Q: What is the target?

A: It is a DUF5655 domain-containing protein from Nocardioides, or possibly one domain of it. The binder is a nanobody.

Q: Here is the target sequence: MTGSVDEFFDGDPTARQIHDRLVGEFTAVEGVVVHVSRSQVAYRLGRTFAIEWRPGRYLRSEVPLVLSLPLRQRLESTRFKQVVQVARGTWMHHLELRSAAEVDDEVRRWIRLARGQAQEPRT

And here is the starting nanobody: QVQLQESGGGLVQPGGSLRLSCAASGSISSLDLMGWYRQPPGKQREWVATIFRSGTLTYADSVKGRFAISRDNAKNTVYLQMNDLKPEDTAVYYCNALKNGRVSWGQGTQVTVSS

Co-folded model of the target and the binder:
């Protein structure tokens, strides 16, 4: 069942605190569409540019929140748990976030990069 | 879609206060969130504050302790109280709202902090 962004984080205060640090970047530009499902919150500008999901709701995981960012290139950072090519020209970067303090300027720059690329024509 | 109109901008001296209003065309009690953003001269739009449907409030570090977001559901209006204003707060201020997965924006109101 689809719910609100607010309801998605009910009952998980750590995930909520992390999300609160991220949401300003997700919704900062015109045309963003937000899609909430049971498993995730997806942010789109034509294409999806960010996904939030809570592995502990469905798996044995202590990670409060995962931020997944599709990008045209593979970024080199040890902060990503996993980087997977999910389509030609698309690399999904999975960032585990365990506290609000981990949402820093680098994470915000990655969100802005993914958001900007979602609006670009594909080559 | 929700129509939004900001008001309350103006010229104010450093250290002064100003209250911005964002009037919505419909009930704000059903919106997922409403927020304030600002665009300083020559810079990109940056986040200022968010109020969630639950009443939870969040602020950018640069305004925490000086700005307060609030709402009046009966008037379908969200406010931004800005205190201890500084020249770097000069910007066009925008409100937005999230409803049914769609983000709507107001037209903006100019705030100028200058002596």
């Amino acid at each position: 069942m689809t719910g609100s962004v607010d309801e998605f984080f009910d009952g998980d205060p750590t995930a909520r605190q992390i999300h609160d640090r991220l949401v300003g970047e997700f919704t900062a530009v015109e045309g963003v569409v937000v899609h909430v499902s049971r498993s995730q919150v997806a942010y789109r500008l034509g294409r999806t540019f960010a996904i939030e999901w809570r592995p502990g709701r469905y798996l044995r995981s202590e990670v409060p929140l995962v931020l997944s960012l599709p990008l045209r290139q593979r970024l080199e950072s040890t902060r990503f748990k996993q980087v997977v090519q999910v389509a030609r020209g698309t690399w999904m970067h999975h960032l585990e976030l365990r506290s609000a303090a981990e949402v820093d300027d680098e994470v915000r720059r990655w969100i802005r990069l993914a958001r900007g690329q979602a609006q670009e024509p594909r080559t | 879609q929700v129509q939004l109109q900001e008001s309350g901008g103006g010229l104010v001296q450093p250290g002064g206060s100003l209250r911005l209003s964002c009037a919505a065309s419909g009930s704000i009690s059903s919106l997922d969130l409403m927020g304030w953003y600002r665009q300083p001269p020559g810079k990109q739009r940056e986040w200022v504050a968010t109020i969630f449907r639950s009443g939870t409030l969040t602020y950018a570090d640069s305004v925490k302790g000086r700005f307060a977001i609030s709402r009046d559901n009966a008037k379908n209006t969200v406010y931004l109280q800005m205190n201890d204003l500084k020249p770097e707060d000069t910007a066009v201020y925008y409100c937005n709202a999230l409803k049914n997965g769609r983000v709507s924006w107001g037209q903006g109101t100019q705030v100028t902090v200058s002596s």

Where is the site?

A: It centres on the target's helical stretch from Arg16 to Thr27, extending to Ser4, Val5 and Asp6, a loop around Glu30, and a strand carrying Val34. Numbering is sequential along each chain, with no antibody scheme. All structures and outcomes here are computed, and none is confirmed by experiment. Each candidate is built on and compared with the template, the best design so far.

Q: In the binder's CDR2, Thr58 rests against the target's Asp20. What does T58Y do?

A: Predicted binding is much weaker, and no reliable pose emerges. A large ring may not fit so close to the helix.

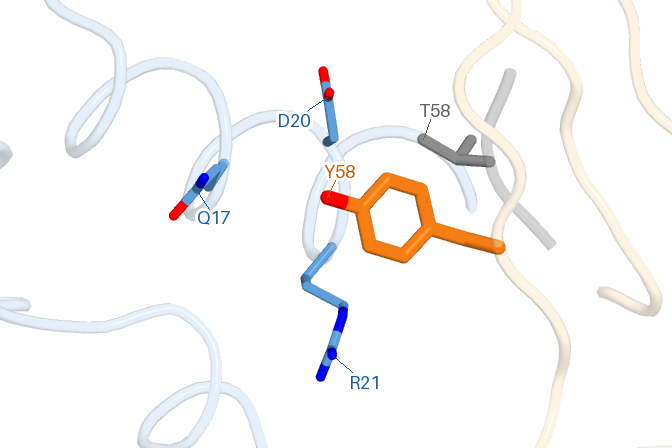
T58Y beside the target's Gln17, Asp20 and Arg21, with the old side chain gray, the new one orange and target residues blue. Throughout, dashed lines are the polar contacts of just the one model drawn; the description keeps to bonds found in a majority of the models.

Q: Asn96 in CDR3 hydrogen-bonds to the backbone of the target's Thr27. What about N96H?

A: It underperforms badly in silico, with no dependable placement. Histidine can form hydrogen bonds, but its ring probably cannot reproduce the small amide's geometry.

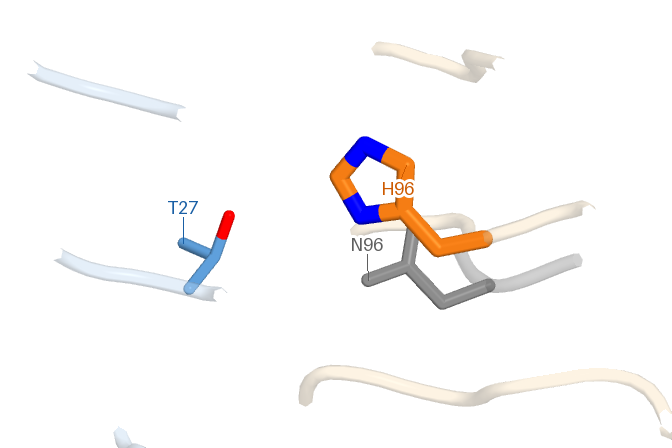
N96H next to the target's Thr27.

Q: Asp32 in CDR1 lies against the target's Ser4. How does D32E fare?

A: Predicted binding is essentially unchanged, so the template stays. Glu32 keeps the same charge and the same contact, and its extra length seems to add nothing here.

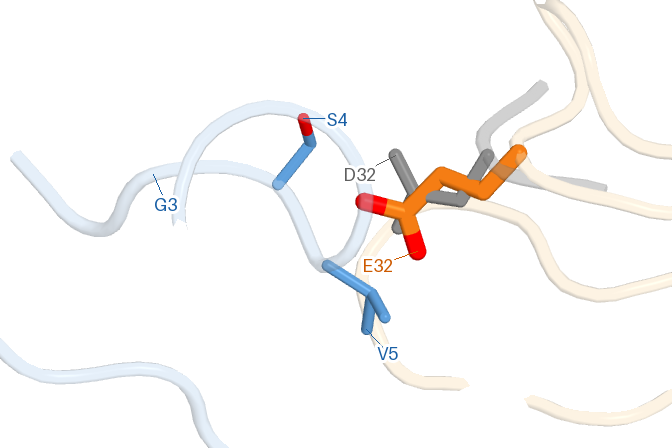
D32E with the target's Gly3, Ser4 and Val5.

Q: Leu98 in CDR3 packs against the target's Val34. What happens with L98K?

A: The result is a large predicted loss, and the binder's position becomes uncertain. Lysine likely brings a charge to a hydrophobic spot that cannot compensate for the water it sheds.

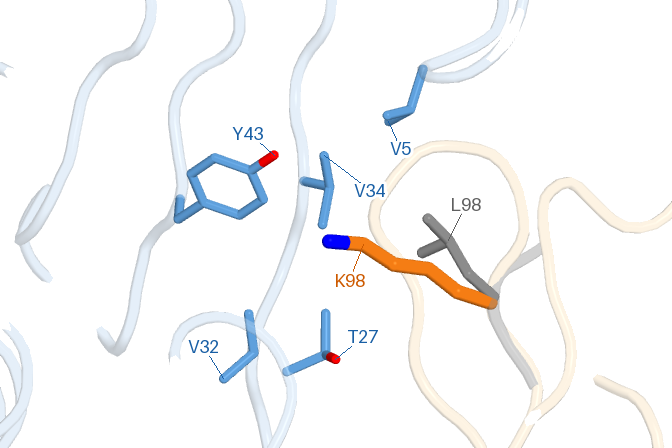
L98K laid onto the template's pose, among the target's Val5, Thr27, Val32, Val34 and Tyr43.

Q: Ser54 in CDR2 only grazes the target's Asp6 and Arg16. What comes of S54D?

A: Predicted binding is much stronger, and this candidate becomes the template. Asp54 forms a salt bridge with Arg16, though the binder's Tyr37 loses its hydrogen bond to the Thr27 backbone. The likely benefit is a polar group that reaches a partner serine barely could.

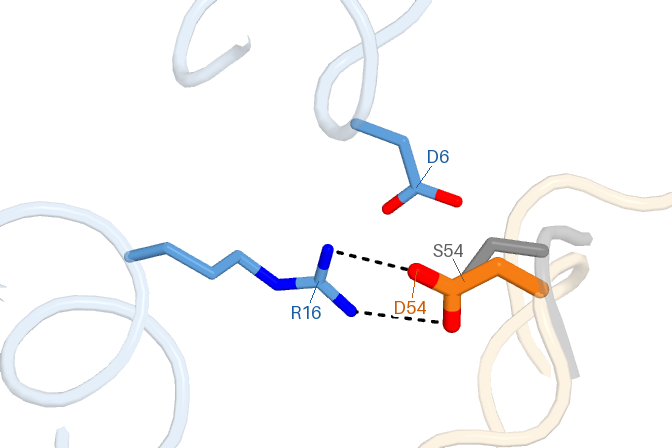
S54D near the target's Asp6 and Arg16.

Q: In CDR2, Thr56 brushes the target's Arg16 and Asp20, and Tyr59 brushes its Arg21. What about T56D with Y59I?

A: The pair is predicted to impair binding severely, leaving no trustworthy pose. Asp56 might be repelled by Asp20, but the two mutations' effects cannot be separated.

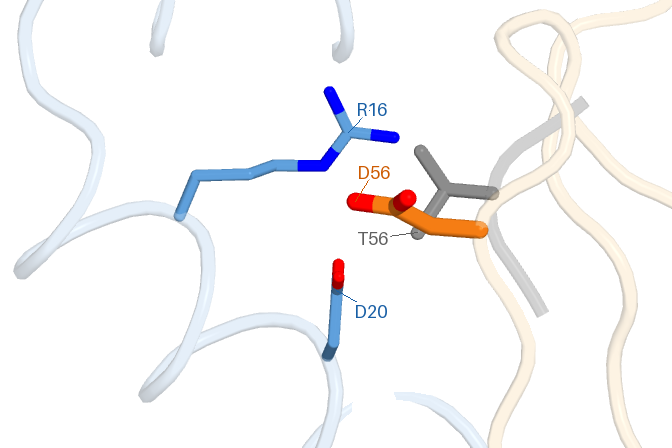
T56D with the target's Arg16 and Asp20.

Q: Phe52 in CDR2 packs against the target's Arg16, Asp20 and Val23, while Tyr59 skims Arg21. How do F52L and Y59D do together?

A: They underperform by a wide margin in silico. Leu52 retains only the Asp20 contact, and the backbone of Asp59 hydrogen-bonds to Arg21. Losing the ring's packing is a plausible cause, although neither mutation is isolated.

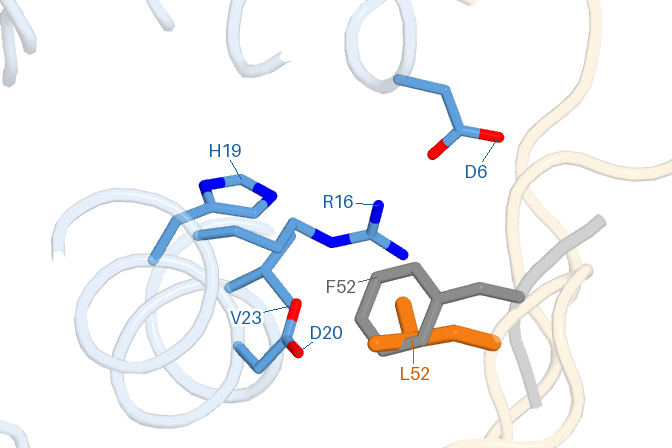
F52L among the target's Asp6, Arg16, His19, Asp20 and Val23.

Q: In CDR1, Asp32 now has only glancing contact with the target's Ser4 and Asp6, and Leu33 sits on its Val23. What follows from D32E with L33F?

A: This gives a predicted gain, and both mutations enter the template. Glu32 packs against Ser4 and Val5 and hydrogen-bonds to the Val5 backbone. Phe33 spans Val23 and Thr27, and the binder's Arg53 gains a salt bridge with Asp6. Both longer side chains may fill the interface better. D32E alone was neutral on an earlier template, but that does not establish L33F as the cause.

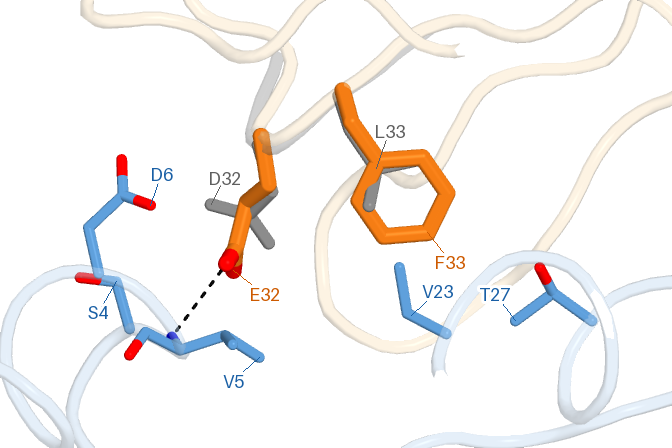
D32E and L33F with the target's Ser4, Val5, Asp6, Val23 and Thr27.

Q: Val103 in CDR3 leans on the target's Thr27. What is the effect of V103D?

A: Predicted binding drops sharply, and no convincing pose remains. Swapping a hydrophobic contact for a partly buried carboxylate is probably costly.

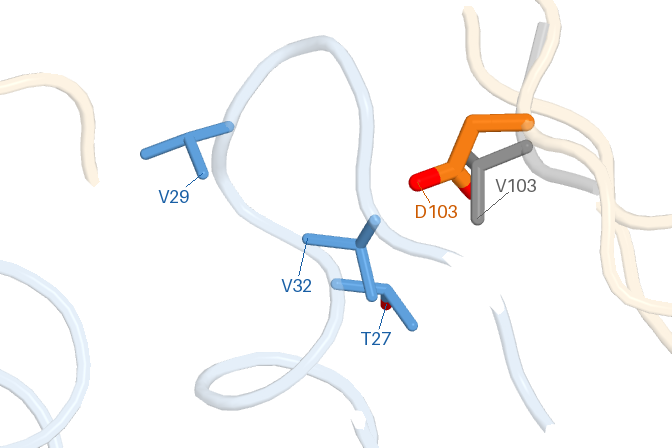
V103D laid onto the template's pose, near the target's Thr27, Val29 and Val32.

Q: Back at the binder's Thr58, which touches the target's Asp20, what does T58V do?

A: It outperforms the template in silico and replaces it. Val58 packs against both Asp20 and Arg21. Valine keeps threonine's compact shape, unlike tyrosine, and trades the hydroxyl for a methyl, which may suit the carbon stems of those charged residues.

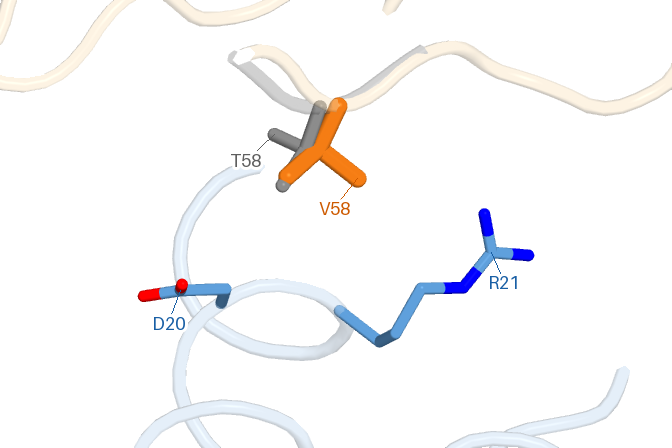
T58V against the target's Asp20 and Arg21.

Q: The binder's Glu32 touches the target's Ser4 and Val5 and bonds to the Val5 backbone, while lying near the like-charged Asp6. What about E32N?

A: It is predicted to impair binding. Asn32 makes no lasting contact with the target. In this template, glutamate's reach and hydrogen bond apparently outweigh any repulsion from Asp6.

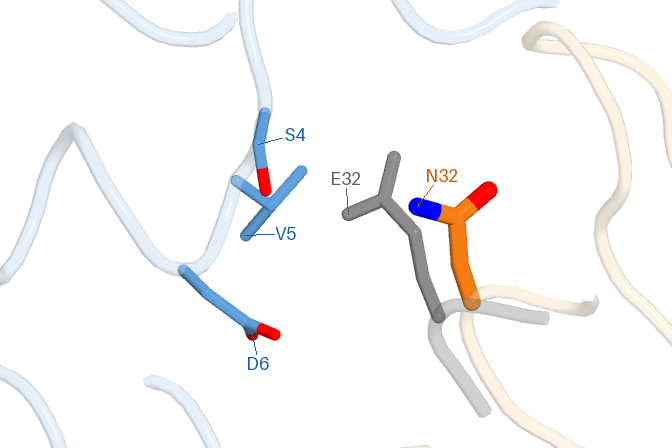
E32N with the target's Ser4, Val5 and Asp6.

Q: The binder's Asp54 has its salt bridge with the target's Arg16. How does D54Q compare?

A: It performs about equally in silico, so Asp54 stays. Gln54 hydrogen-bonds to Asp6 instead, and the binder's Glu32 no longer sits close to that aspartate. The salt bridge therefore looks replaceable by another polar contact.

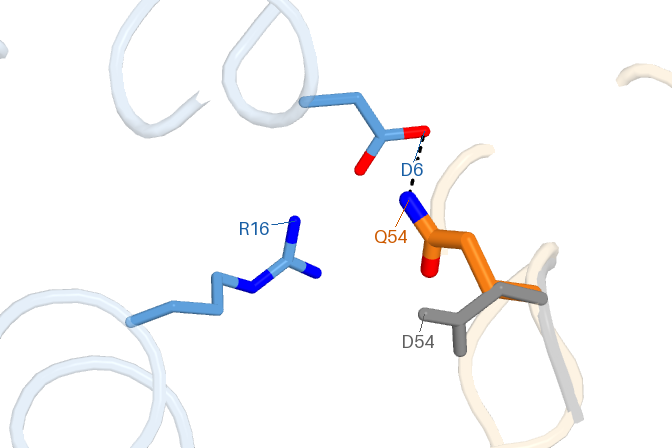
D54Q near the target's Asp6 and Arg16.

Q: The binder's Phe52 now rests on the target's Asp20 and Val23. What happens with F52N?

A: Predicted binding is weaker. Asn52 hydrogen-bonds to Asp20 but gives up the Val23 contact. Elsewhere, the binder's Arg102 gains packing against Val33, while Glu32 loses its packing against Val5 and the bridge from Asp54 to Arg16 breaks. A hydrogen bond seems a poor substitute for the ring, which may also steady its neighbours.

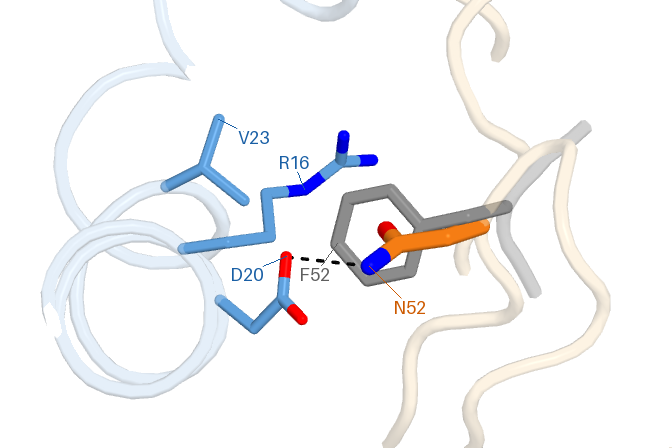
F52N with the target's Arg16, Asp20 and Val23.

Q: Arg102 in CDR3 hardly meets the target's Val32 and Val33. What does R102I do?

A: There is no real predicted change, and the template stands. Ile102 finds no consistent contact, suggesting that this side chain contributes little.

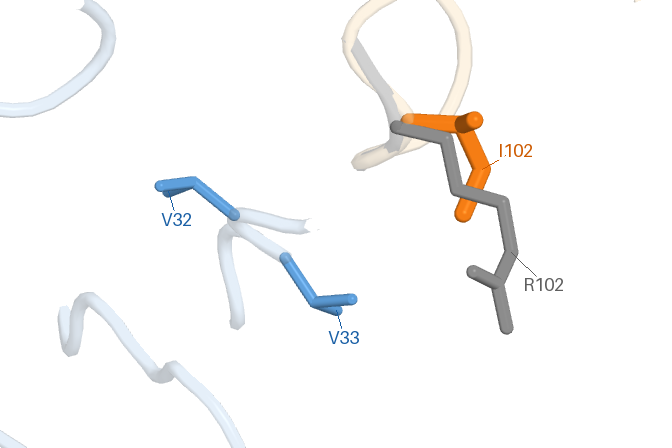
R102I near the target's Val32 and Val33.

Q: Arg53 in CDR2 forms a salt bridge with the target's Asp6. How does R53N fare?

A: It brings a predicted loss. Asn53 scarcely reaches Asp6, and the binder's Tyr37 stops packing against Thr27. Arginine's length and positive charge probably both help here.

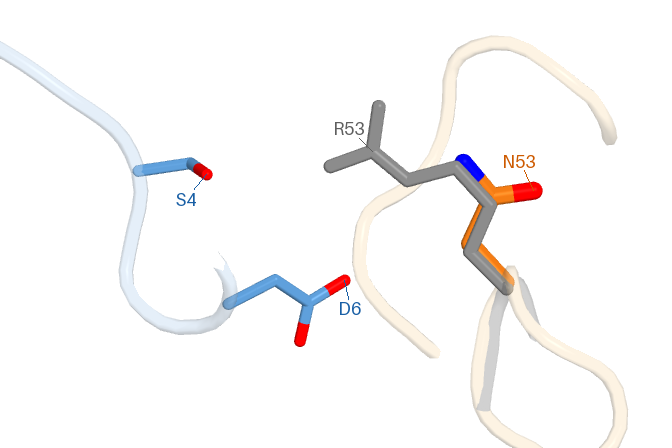
R53N beside the target's Ser4 and Asp6.

Q: What about F52Y, at the binder's phenylalanine that lies on the target's Asp20 and Val23?

A: It is predicted to impair binding greatly. Tyr52 instead packs against Arg16 and hydrogen-bonds to His19. The binder's Asp54 ends up near the like-charged Asp6, and Tyr59 loses its backbone hydrogen bond to Arg21. Accommodating the hydroxyl may displace the ring and disturb the rest of CDR2.

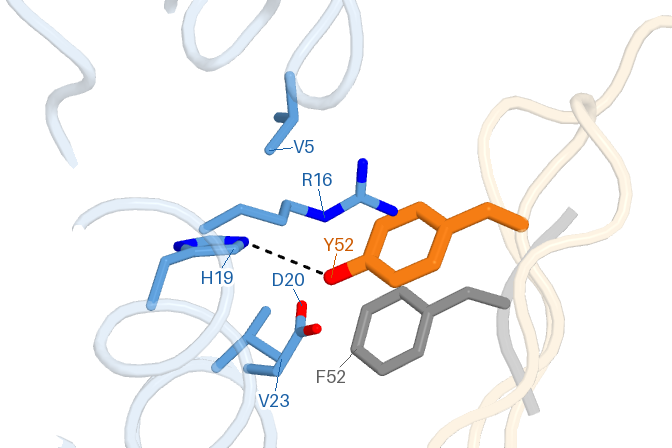
F52Y among the target's Val5, Arg16, His19, Asp20 and Val23.

Q: Which design is best overall?

A: The one carrying D32E, L33F, S54D and T58V. It far outperforms the starting nanobody in silico, and its interface is modelled with confidence.

Its sequence is: QVQLQESGGGLVQPGGSLRLSCAASGSISSLEFMGWYRQPPGKQREWVATIFRDGTLVYADSVKGRFAISRDNAKNTVYLQMNDLKPEDTAVYYCNALKNGRVSWGQGTQVTVSS

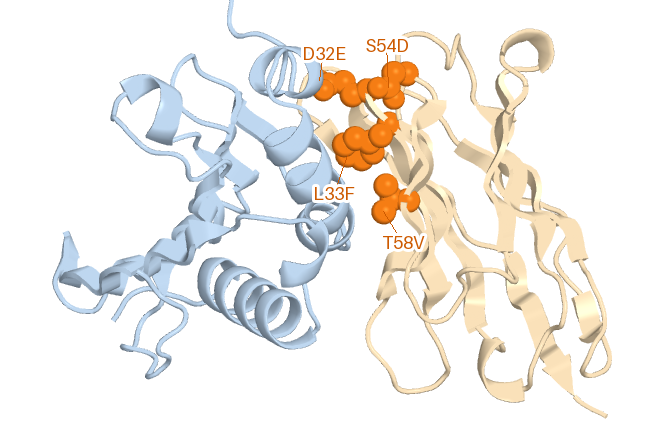
The final complex, with the target pale blue, the binder pale orange and the side chains that differ from the start as orange spheres.

Q: What does this target want from a binder?

A: The predictions favor a closely fitted, largely hydrophobic centre. The binder's Phe52 covers the target's Asp20 and Val23, Phe33 covers Val23 and Thr27, and compact Val58 meets Asp20 and Arg21. In CDR3, they favor nonpolar Leu98 against Val34 and Val103 against Thr27, with the small amide of Asn96 bonding to the Thr27 backbone.

Around that centre, they favor polar side chains long enough to reach a partner: Glu32 for the Val5 backbone, Arg53 for Asp6, and either Asp54 for Arg16 or Gln54 for Asp6.

Other modelled contacts go untested by mutation. The binder's Tyr37, Trp47 and Trp105 pack along the target from Gly24 to Glu30, Arg45 and Asp61 form salt bridges with Glu30 and Arg21, and Gly101 bonds backbone to backbone with Val34.

On the binder, the predictions argue against lysine at 98, aspartate at 103, bulky rings at 58 or 96, asparagine at 32 or 53, and polar replacements for Phe52, even one as similar as tyrosine.